# Antibody Fv variants against a Weissella phage protein

The target is a phage protein from Weissella, or possibly one domain of it: MKAIKKPIPVDVWQAVAEKQFNGKTFIVIDGADPDEVKKLVAEGYKSIGNQKDLHFEVETLEGTMRGEIDDYLVRGVQGELYVIKKYIFEQTYDVIG

The starting Fv, numbered sequentially along its heavy (H:) and light (L:) chains, is: VH: QVQLVQSGGGLVQPGGSLRVSCAASGFTIGDYGMDWVRQAPGKGFEWVGRSGREEHGGTTEYAASVRGRFTISRHTSEDLLYLELNTVKTEDTAVYFCARHSVTRTPDKPRSSGLGIWGQGTMVTVSS VL: DIQMTQSPSSVSASVGDRVIITCRASQGINNKLAWYQQKPGRAPRLLIYDASNLHSGVPSRFSGRGSGTEFTLTINSLQPEDFATYYCQQRFHSSYTFGGGTKVEIK

Backbone model:
Amino acid sequence: MKAIKKPIPVDVWQAVAEKQFNGKTFIVIDGADPDEVKKLVAEGYKSIGNQKDLHFEVETLEGTMRGEIDDYLVRGVQGELYVIKKYIFEQTYDVIG
Amino acid sequence: QVQLVQSGGGLVQPGGSLRVSCAASGFTIGDYGMDWVRQAPGKGFEWVGRSGREEHGGTTEYAASVRGRFTISRHTSEDLLYLELNTVKTEDTAVYFCARHSVTRTPDKPRSSGLGIWGQGTMVTVSS
Amino acid sequence: DIQMTQSPSSVSASVGDRVIITCRASQGINNKLAWYQQKPGRAPRLLIYDASNLHSGVPSRFSGRGSGTEFTLTINSLQPEDFATYYCQQRFHSSYTFGGGTKVEIK
């Protein structure tokens, strides 16, 4: 028997690099307003501002997981946060909103 | 019964390669985050790397000390986790443990609570 | 990396004693600290997660406290089977780091 999983929409954001007025670069969650960022931080997201190693990290079911610039942060159907690589996201997801 | 049983290891010359294996029993390895952690003789622990679930892209992360030399992989249908040690150095001499993340429920979402299941350890000795 | 510093490096105690082990992080890690017990020749055993929560099957004589940068593991009424080395571990960053260990020896 073959089946296709029901497509259930999830919330997704791309982590992007942004230069601040002080000349330093940090990772921001593209398209998230300050209240959504605050919520994501409470859920286990954090931006790592080391200028030699900019990245983000997320508390997930698999532990604290590392995401790189341009990778995606996803809130899954059970409310769990996880990271997906940019190229995998582009191959496996349709953006609907 | 939930357990991790390790195999492989042994003596290897500097610059050589070997593979250590970790077999899951009583659970499906593909459903969990898995870590490798090592302990040099008479010393504490050093995290080696992490393998994420295939459902979330199967990403891996490595400690800086081993990045580019070690590879974590899975044979999920057989419930196996591997650590391939390449271009080994004497400072890689250690007991290597595989470990599974345990999960807690929280009010907002489930997440890892730490490394709750450990294999028995596999000794790797790098000696010229 | 976040450095984890344990003290003392060792302690000798009698059965029934209270033993307190301290762990300090080089930066704030909220409550993302775990404690492990390791007996010689054995794999570690998770005791405490998120600074204060007992892992399943761990005796209630073990307890944890702390947040931020300072944490303690307490063994109330030390038992003979508690002879072991204890390690703290931060899980705040993806690159996990461990304390240097505290060896508990029974007098």
């Amino acid at each position: 028997m073959k089946a296709i999983k029901k497509p259930i929409p999830v919330d997704v954001w791309q982590a992007v690099a942004e230069k601040q007025f002080n000349g330093k670069t940090f990772i921001v969650i593209d398209g998230a307003d300050p209240d959504e960022v605050k919520k994501l931080v409470a859920e286990g997201y954090k931006s790592i501002g080391n200028q030699k190693d900019l990245h983000f990290e997320v508390e997930t079911l698999e532990g604290t997981m590392r995401g790189e610039i341009d990778d995606y942060l996803v809130r899954g159907v059970q409310g769990e946060l996880y990271v997906i690589k940019k190229y995998i996201f582009e191959q496996t997801y349709d953006v609907i909103g | 019964q939930v357990q991790l049983v390790q195999s492989g290891g042994g003596l290897v010359q500097p610059g050589g390669s070997l593979r250590v294996s970790c077999a899951a029993s009583g659970f499906t390895i593909g459903d969990y985050g898995m870590d490798w952690v090592r302990q040099a003789p008479g010393k504490g622990f050093e995290w080696v790397g992490r393998s994420g679930r295939e459902e979330h892209g199967g990403t891996t992360e490595y400690a800086a000390s081993v990045r580019g030399r070690f590879t974590i992989s899975r044979h999920t249908s057989e419930d196996l986790l591997y650590l391939e040690l390449n271009t080994v150095k004497t400072e890689d001499t250690a007991v290597y443990f595989c470990a599974r993340h345990s999960v807690t429920r929280t009010p907002d979402k489930p997440r890892s609570s730490g490394l709750g299941i450990w294999g028995q350890g596999t000794m790797v000795t790098v000696s010229s | 990396d976040i450095q984890m510093t344990q003290s003392p490096s060792s302690v000798s105690a009698s059965v029934g004693d209270r033993v307190i082990i301290t762990c300090r992080a080089s930066q704030g890690i909220n409550n993302k600290l775990a404690w492990y017990q390791q007996k010689p020749g054995r794999a570690p055993r998770l005791l405490i997660y998120d600074a204060s929560n007992l892992h399943s099957g761990v005796p209630s004589r073990f307890s944890g406290r702390g947040s931020g940068t300072e944490f303690t593991l307490t063994i109330n009424s030390l038992q003979p089977e508690d002879f072991a080395t204890y390690y703290c571990q931060q899980r705040f960053h993806s690159s996990y780091t461990f304390g240097g260990g505290t060896k508990v020896e029974i007098k």

All structures and changes in binding described here are computed predictions, not measurements.

## L:S94→G

L:S94, in CDR-L3, hydrogen-bonds to target E57 through both backbone and side chain, and rests against T64 and M65 (unprefixed residues are the target's). With glycine, the modelled interface deteriorates sharply, and no reliable binding geometry emerges. Removing the side chain probably costs packing and loosens the loop.

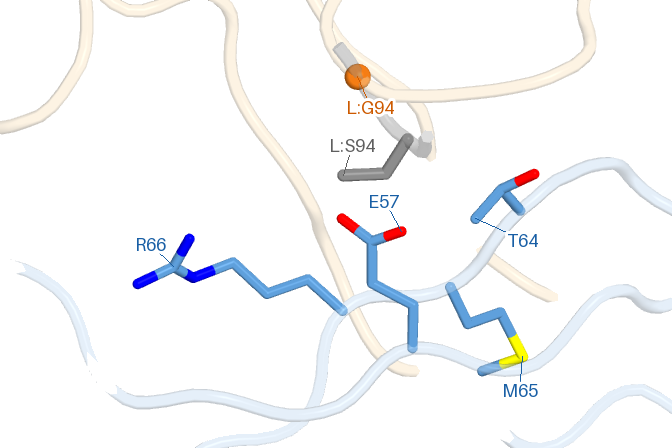
L:S94→G beside E57, T64, M65 and R66, with the old side chain gray, the new one orange and target residues blue. Each close-up shows one of several predicted models, with close polar atoms joined by dashes; a bond that most other predictions lack is treated as absent in the text.

## H:R53→V + H:H101→K + H:V103→A

H:R53 in CDR-H2 lies against E62. In CDR-H3, H:H101 bonds to the E62 backbone and touches G63, while H:V103 covers L61. The mutant is predicted to bind much worse. All three replacements disturb the grip on one target loop, so none can be singled out.

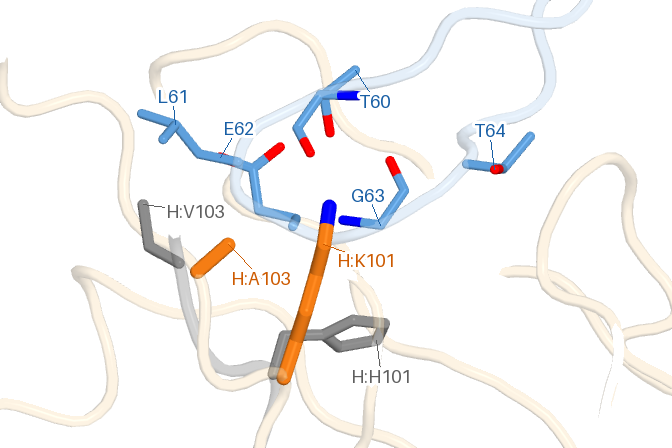
H:H101→K and H:V103→A on the parent's pose, with target residues T60 to T64.

## L:F92→Y

L:F92 in CDR-L3 leans on K46 and hydrogen-bonds to it through its backbone. The modelled interaction gets far weaker, leaving the placement uncertain. The added hydroxyl may be poorly accommodated, but the contacts do not explain so large an effect.

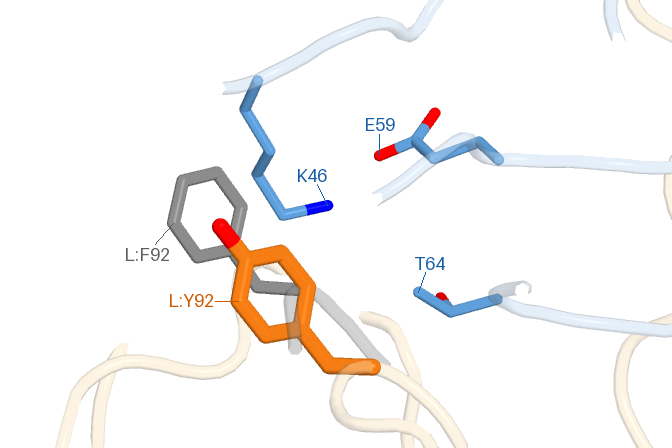
L:F92→Y with K46, E59 and T64.

## H:H101→K + H:R105→K + L:F92→Y

H:H101 holds E62 and G63, L:F92 holds K46, and H:R105 in CDR-H3 has no stable partner. This combination is predicted to be harmful and yields no trustworthy complex. The tyrosine, unfavorable alone, could account for that, so little is learned about either lysine.

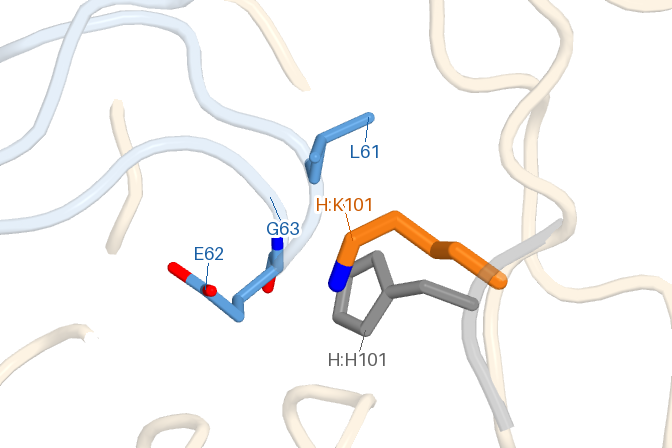
H:H101→K on the parent's pose, near L61, E62 and G63.

## H:R50→L

H:R50 in CDR-H2 donates a hydrogen bond to the T64 backbone and lies along M65. Leucine is predicted to be very harmful. It could suit a methionine neighbor, but it is shorter and has no side-chain donor, which suggests that arginine's reach to the backbone matters.

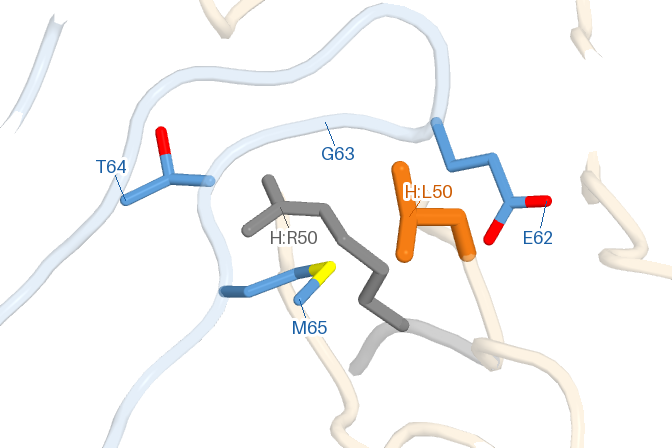
H:R50→L with E62, G63, T64 and M65.

## H:D108→E + L:R91→L + L:H93→F

H:D108 in CDR-H3 makes no lasting contact. In CDR-L3, the L:R91 backbone bonds to T64 and L:H93 touches E57. The modelled interface deteriorates badly. Two polar side chains become hydrophobic near an acidic strand, a plausible but unisolated cause.

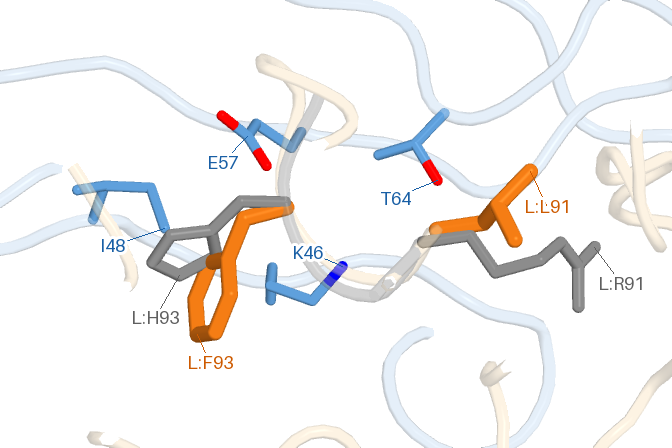
L:H93→F and L:R91→L on the parent's pose, with K46, I48, E57 and T64.

## L:F92→W

The phenylalanine contacts K46 by packing and a backbone hydrogen bond. With tryptophan, the modelled interface improves, and this mutant becomes the parent. Both contacts persist. The broader ring may cover the lysine better, although unchanged contacts cannot establish why tryptophan and tyrosine differ so much.

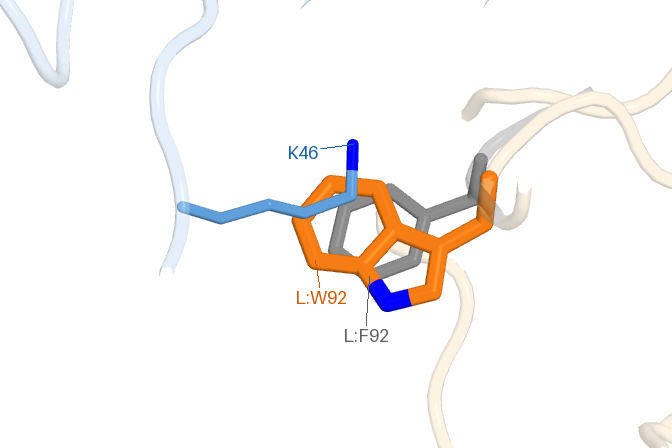
L:F92→W beside K46.

## H:K109→M + L:W92→Y + L:Y96→K

H:K109 in CDR-H3 rests on E43 and G79, L:W92 covers K46, and L:Y96 in CDR-L3 grazes G63 and T64. Predicted binding is much worse, with no dependable pose. Tyrosine at L:92 is again a suspect, though losing a positive charge near E43 or the L:Y96 ring could contribute.

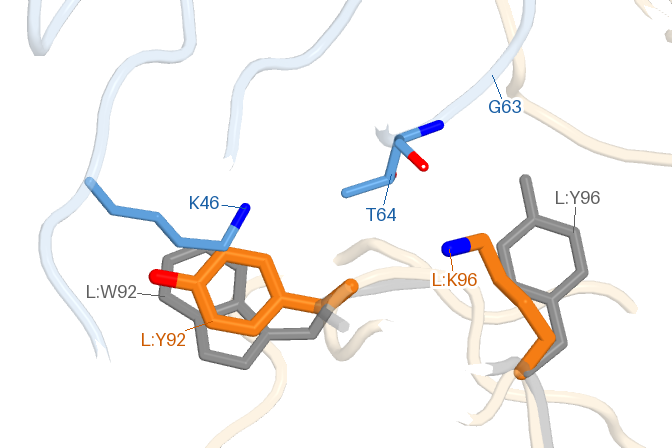
L:W92→Y and L:Y96→K on the parent's pose, with K46, G63 and T64.

## H:S112→N

H:S112 in CDR-H3 pairs with T60 backbone to backbone. The modelled interaction gets much stronger, and the replacement is carried forward. Asparagine hydrogen-bonds to the backbones of T60 and L61 and packs against L61. Elsewhere, H:P110 gains contact with Q78, while L:S94 loses M65. The longer side chain's amide probably reaches main-chain groups that serine's hydroxyl cannot.

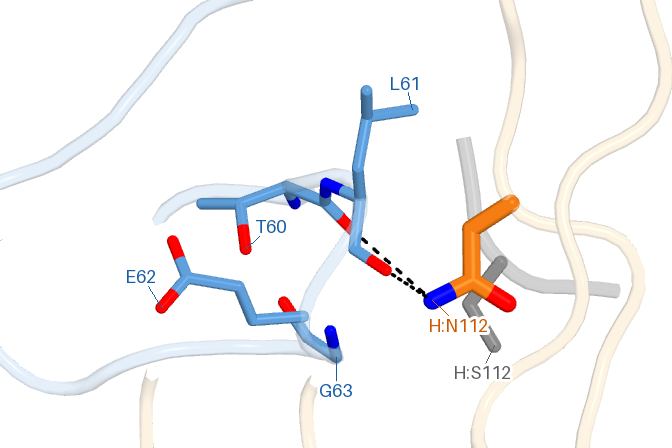
H:S112→N with T60, L61, E62 and G63.

## H:S113→A

The neighboring H:S113 has no persistent target contact. Alanine is predicted to be harmless but no help, so the parent keeps serine. The new residue also stays clear of the target, and a hydrogen bond gained between H:K109 and the G79 backbone brings no evident benefit.

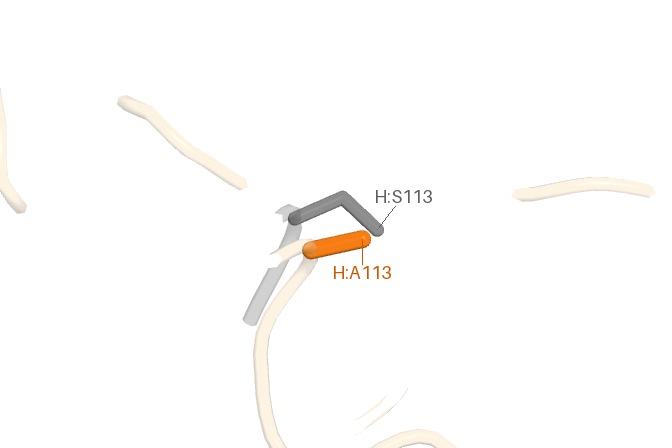
H:S113→A, with no target residue close enough to draw.

## H:G52→D + H:T59→D + L:K32→R

In CDR-H2, H:G52 brushes E62 and M65, and H:T59 touches K85. L:K32 in CDR-L1 forms a salt bridge with E59. The modelled interface deteriorates severely. Aspartate might complement K85, but at H:52 it adds bulk and negative charge near E62, which may outweigh any gain.

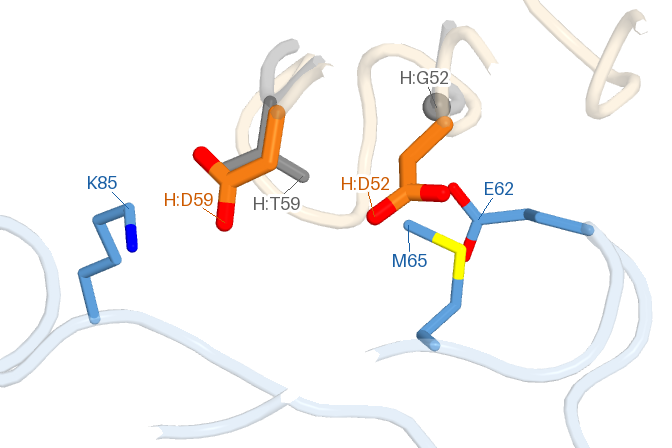
H:T59→D and H:G52→D on the parent's pose, with E62, M65 and K85.

## H:G33→V + H:T59→E + H:R105→Y

H:G33 in CDR-H1 skims E62, H:T59 sits against K85, and H:R105 just reaches Q78. This mutant is predicted to bind far worse, and its placement is unresolved. Valine may crowd the space beside E62. An acid facing K85 does not rescue the combination, but its own effect is unknown.

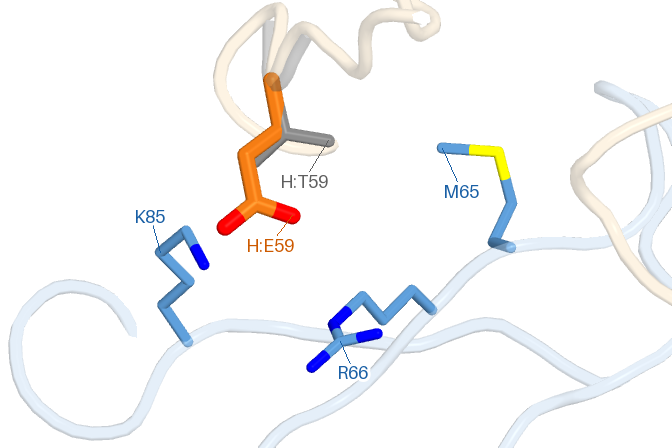
H:T59→E on the parent's pose, with M65, R66 and K85.

## H:R53→H

In the parent, H:R53 packs against E62 and hydrogen-bonds to it through its backbone. Histidine makes the modelled interaction much weaker. That bond requires no particular side chain, so the contacts leave the result unexplained; the ring may simply fit poorly.

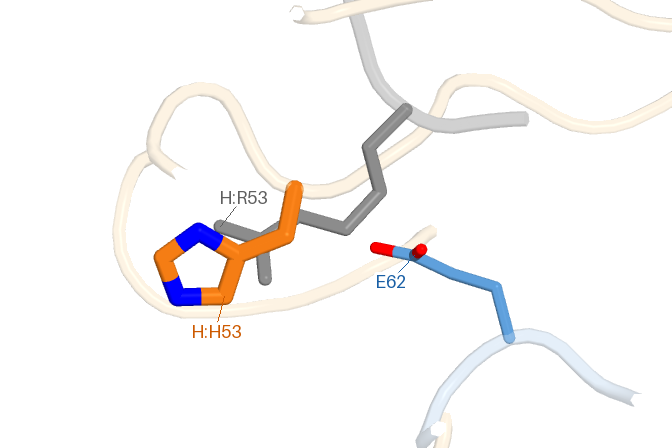
H:R53→H beside E62.

## H:N112→L + L:W92→E + L:S94→L

H:N112 bonds to the T60 and L61 backbones, L:W92 covers K46, and L:S94 engages E57 and T64. Together the replacements are predicted to be highly harmful. Giving up both the amide and the indole is the likely reason, even with glutamate offered to K46.

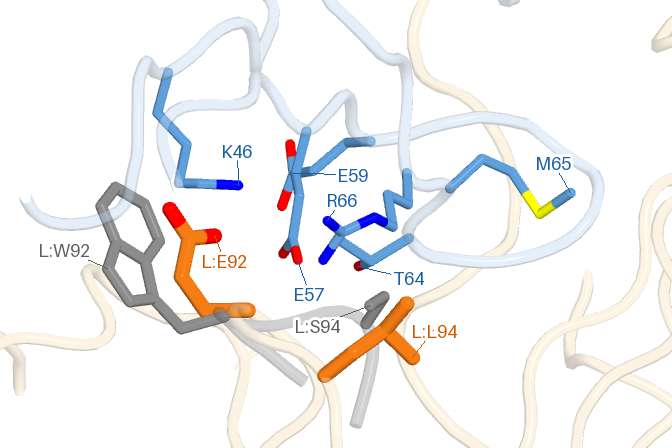
L:S94→L and L:W92→E on the parent's pose, with K46, E57, E59, T64, M65 and R66.

## H:E55→P + H:D108→S + L:S94→N

H:E55 in CDR-H2 makes a salt bridge with K5, H:D108 grazes Q78, and L:S94 bonds to E57. The modelled interface deteriorates steeply, with no convincing arrangement. Proline removes the charge pair and could distort CDR-H2, though the other replacements may share responsibility.

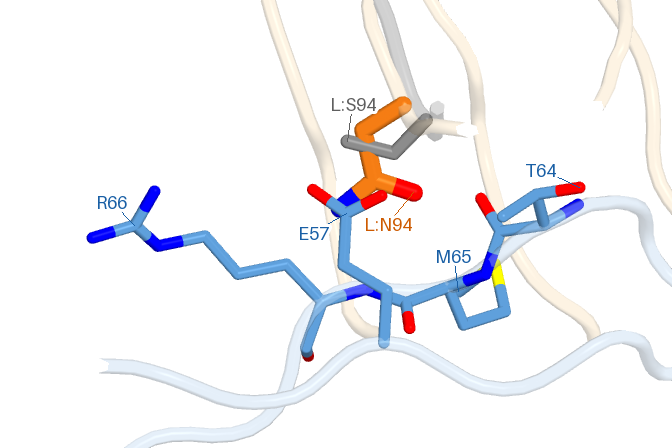
L:S94→N on the parent's pose, with E57, T64, M65 and R66.

## L:H93→R

L:H93 now rests against I48. The arginine mutant is predicted to bind much worse. Although E57 is nearby, so are the hydrophobic I48 and the positive K46, and a long charged side chain may suit this mixed patch less than a compact ring.

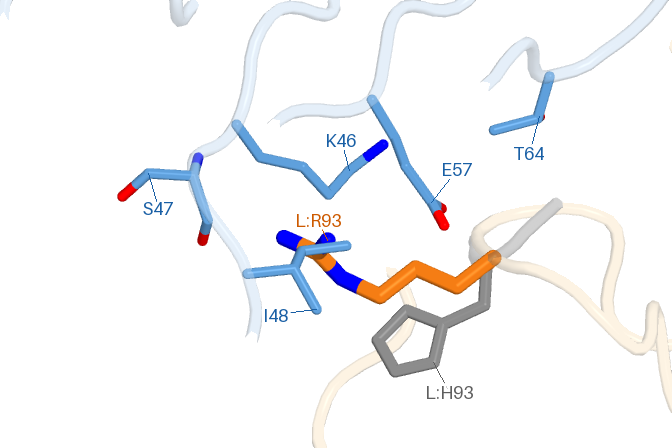
L:H93→R with K46, S47, I48, E57 and T64.

## H:G33→V + L:R91→H + L:S94→Y

H:G33 lightly touches E62, the L:R91 backbone bonds to T64, and L:S94 contacts E57 and T64. The modelled interaction gets far weaker, and the docking is uncertain. H:G33→V and loss of L:R91 have each appeared in another unfavorable mutant, but no single cause is isolated.

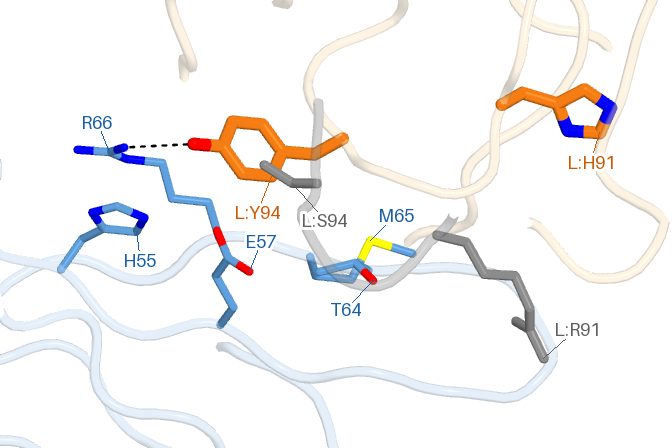
L:S94→Y and L:R91→H with H55, E57, T64, M65 and R66.

## H:R53→I + H:R105→K + L:S94→Y

H:R53 contacts E62, H:R105 brushes Q78, and L:S94 bonds twice to E57 and touches T64. The modelled interface improves, and all three replacements are kept.

H:I53 preserves the E62 packing and backbone bond, so a positive charge is not essential there. H:K105 has no steady contact. L:Y94 gives up serine's side-chain bond but keeps the backbone one and spreads across E57, T64, M65 and R66, while L:H93 now packs and hydrogen-bonds with E57. That wider coverage is a plausible source of the gain, though the three effects cannot be separated. It also suggests that the previous mutant suffered from its other replacements.

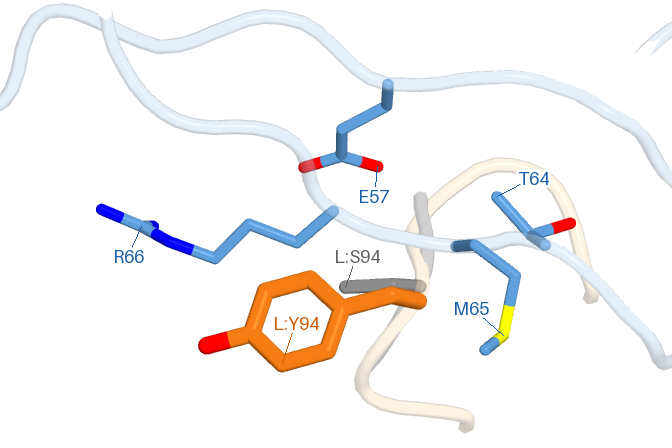
L:S94→Y with E57, T64, M65 and R66.

## The final design and what the target favors

The best design carries H:R53→I + H:R105→K + H:S112→N + L:F92→W + L:S94→Y. It has a confidently modelled interface and is predicted to bind far better than the starting Fv.

Its sequence is: VH: QVQLVQSGGGLVQPGGSLRVSCAASGFTIGDYGMDWVRQAPGKGFEWVGRSGIEEHGGTTEYAASVRGRFTISRHTSEDLLYLELNTVKTEDTAVYFCARHSVTKTPDKPRNSGLGIWGQGTMVTVSS VL: DIQMTQSPSSVSASVGDRVIITCRASQGINNKLAWYQQKPGRAPRLLIYDASNLHSGVPSRFSGRGSGTEFTLTINSLQPEDFATYYCQQRWHYSYTFGGGTKVEIK

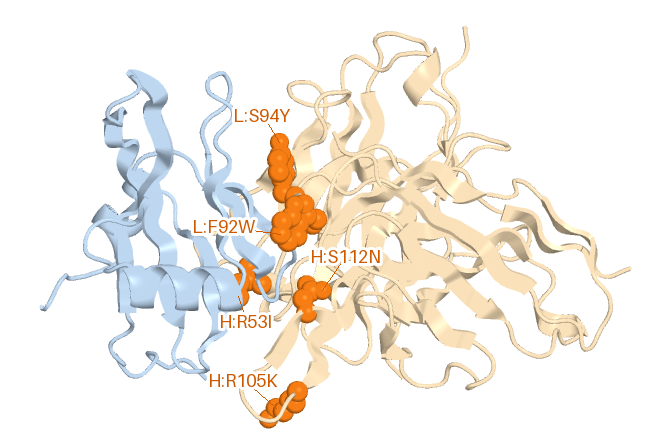
The whole final complex, with the target pale blue, the binder pale orange and side chains that differ from the start as orange spheres.

The predictions favor a binder that surrounds the L61–G63 loop and hydrogen-bonds to the backbone in and around it. The clearest preferences are an amide at H:112 for T60 and L61, and arginine's long donor at H:50 for T64. H:H101 and H:H56 bond to E62, with H:H56 also touching Y82, while H:V103 and H:P110 give L61 nonpolar cover. Isoleucine is accepted at H:53.

On the neighboring strands, the predictions favor rings from CDR-L3: tryptophan at L:92 over K46, histidine at L:93 by E57 and, less certainly, tyrosine at L:94 across T64 to R66. The backbones of L:91, L:92 and L:94 supply further hydrogen bonds. The salt bridges from L:K32 to E59 and H:E55 to K5 persist, though neither is tested alone.

The predictions argue against leucine at H:50, histidine at H:53, tyrosine at L:92, arginine at L:93 and glycine at L:94, each very harmful on its own. Enlarging H:G33 or H:G52, or replacing H:H101 or L:R91, also looks risky, but that evidence comes only from combinations.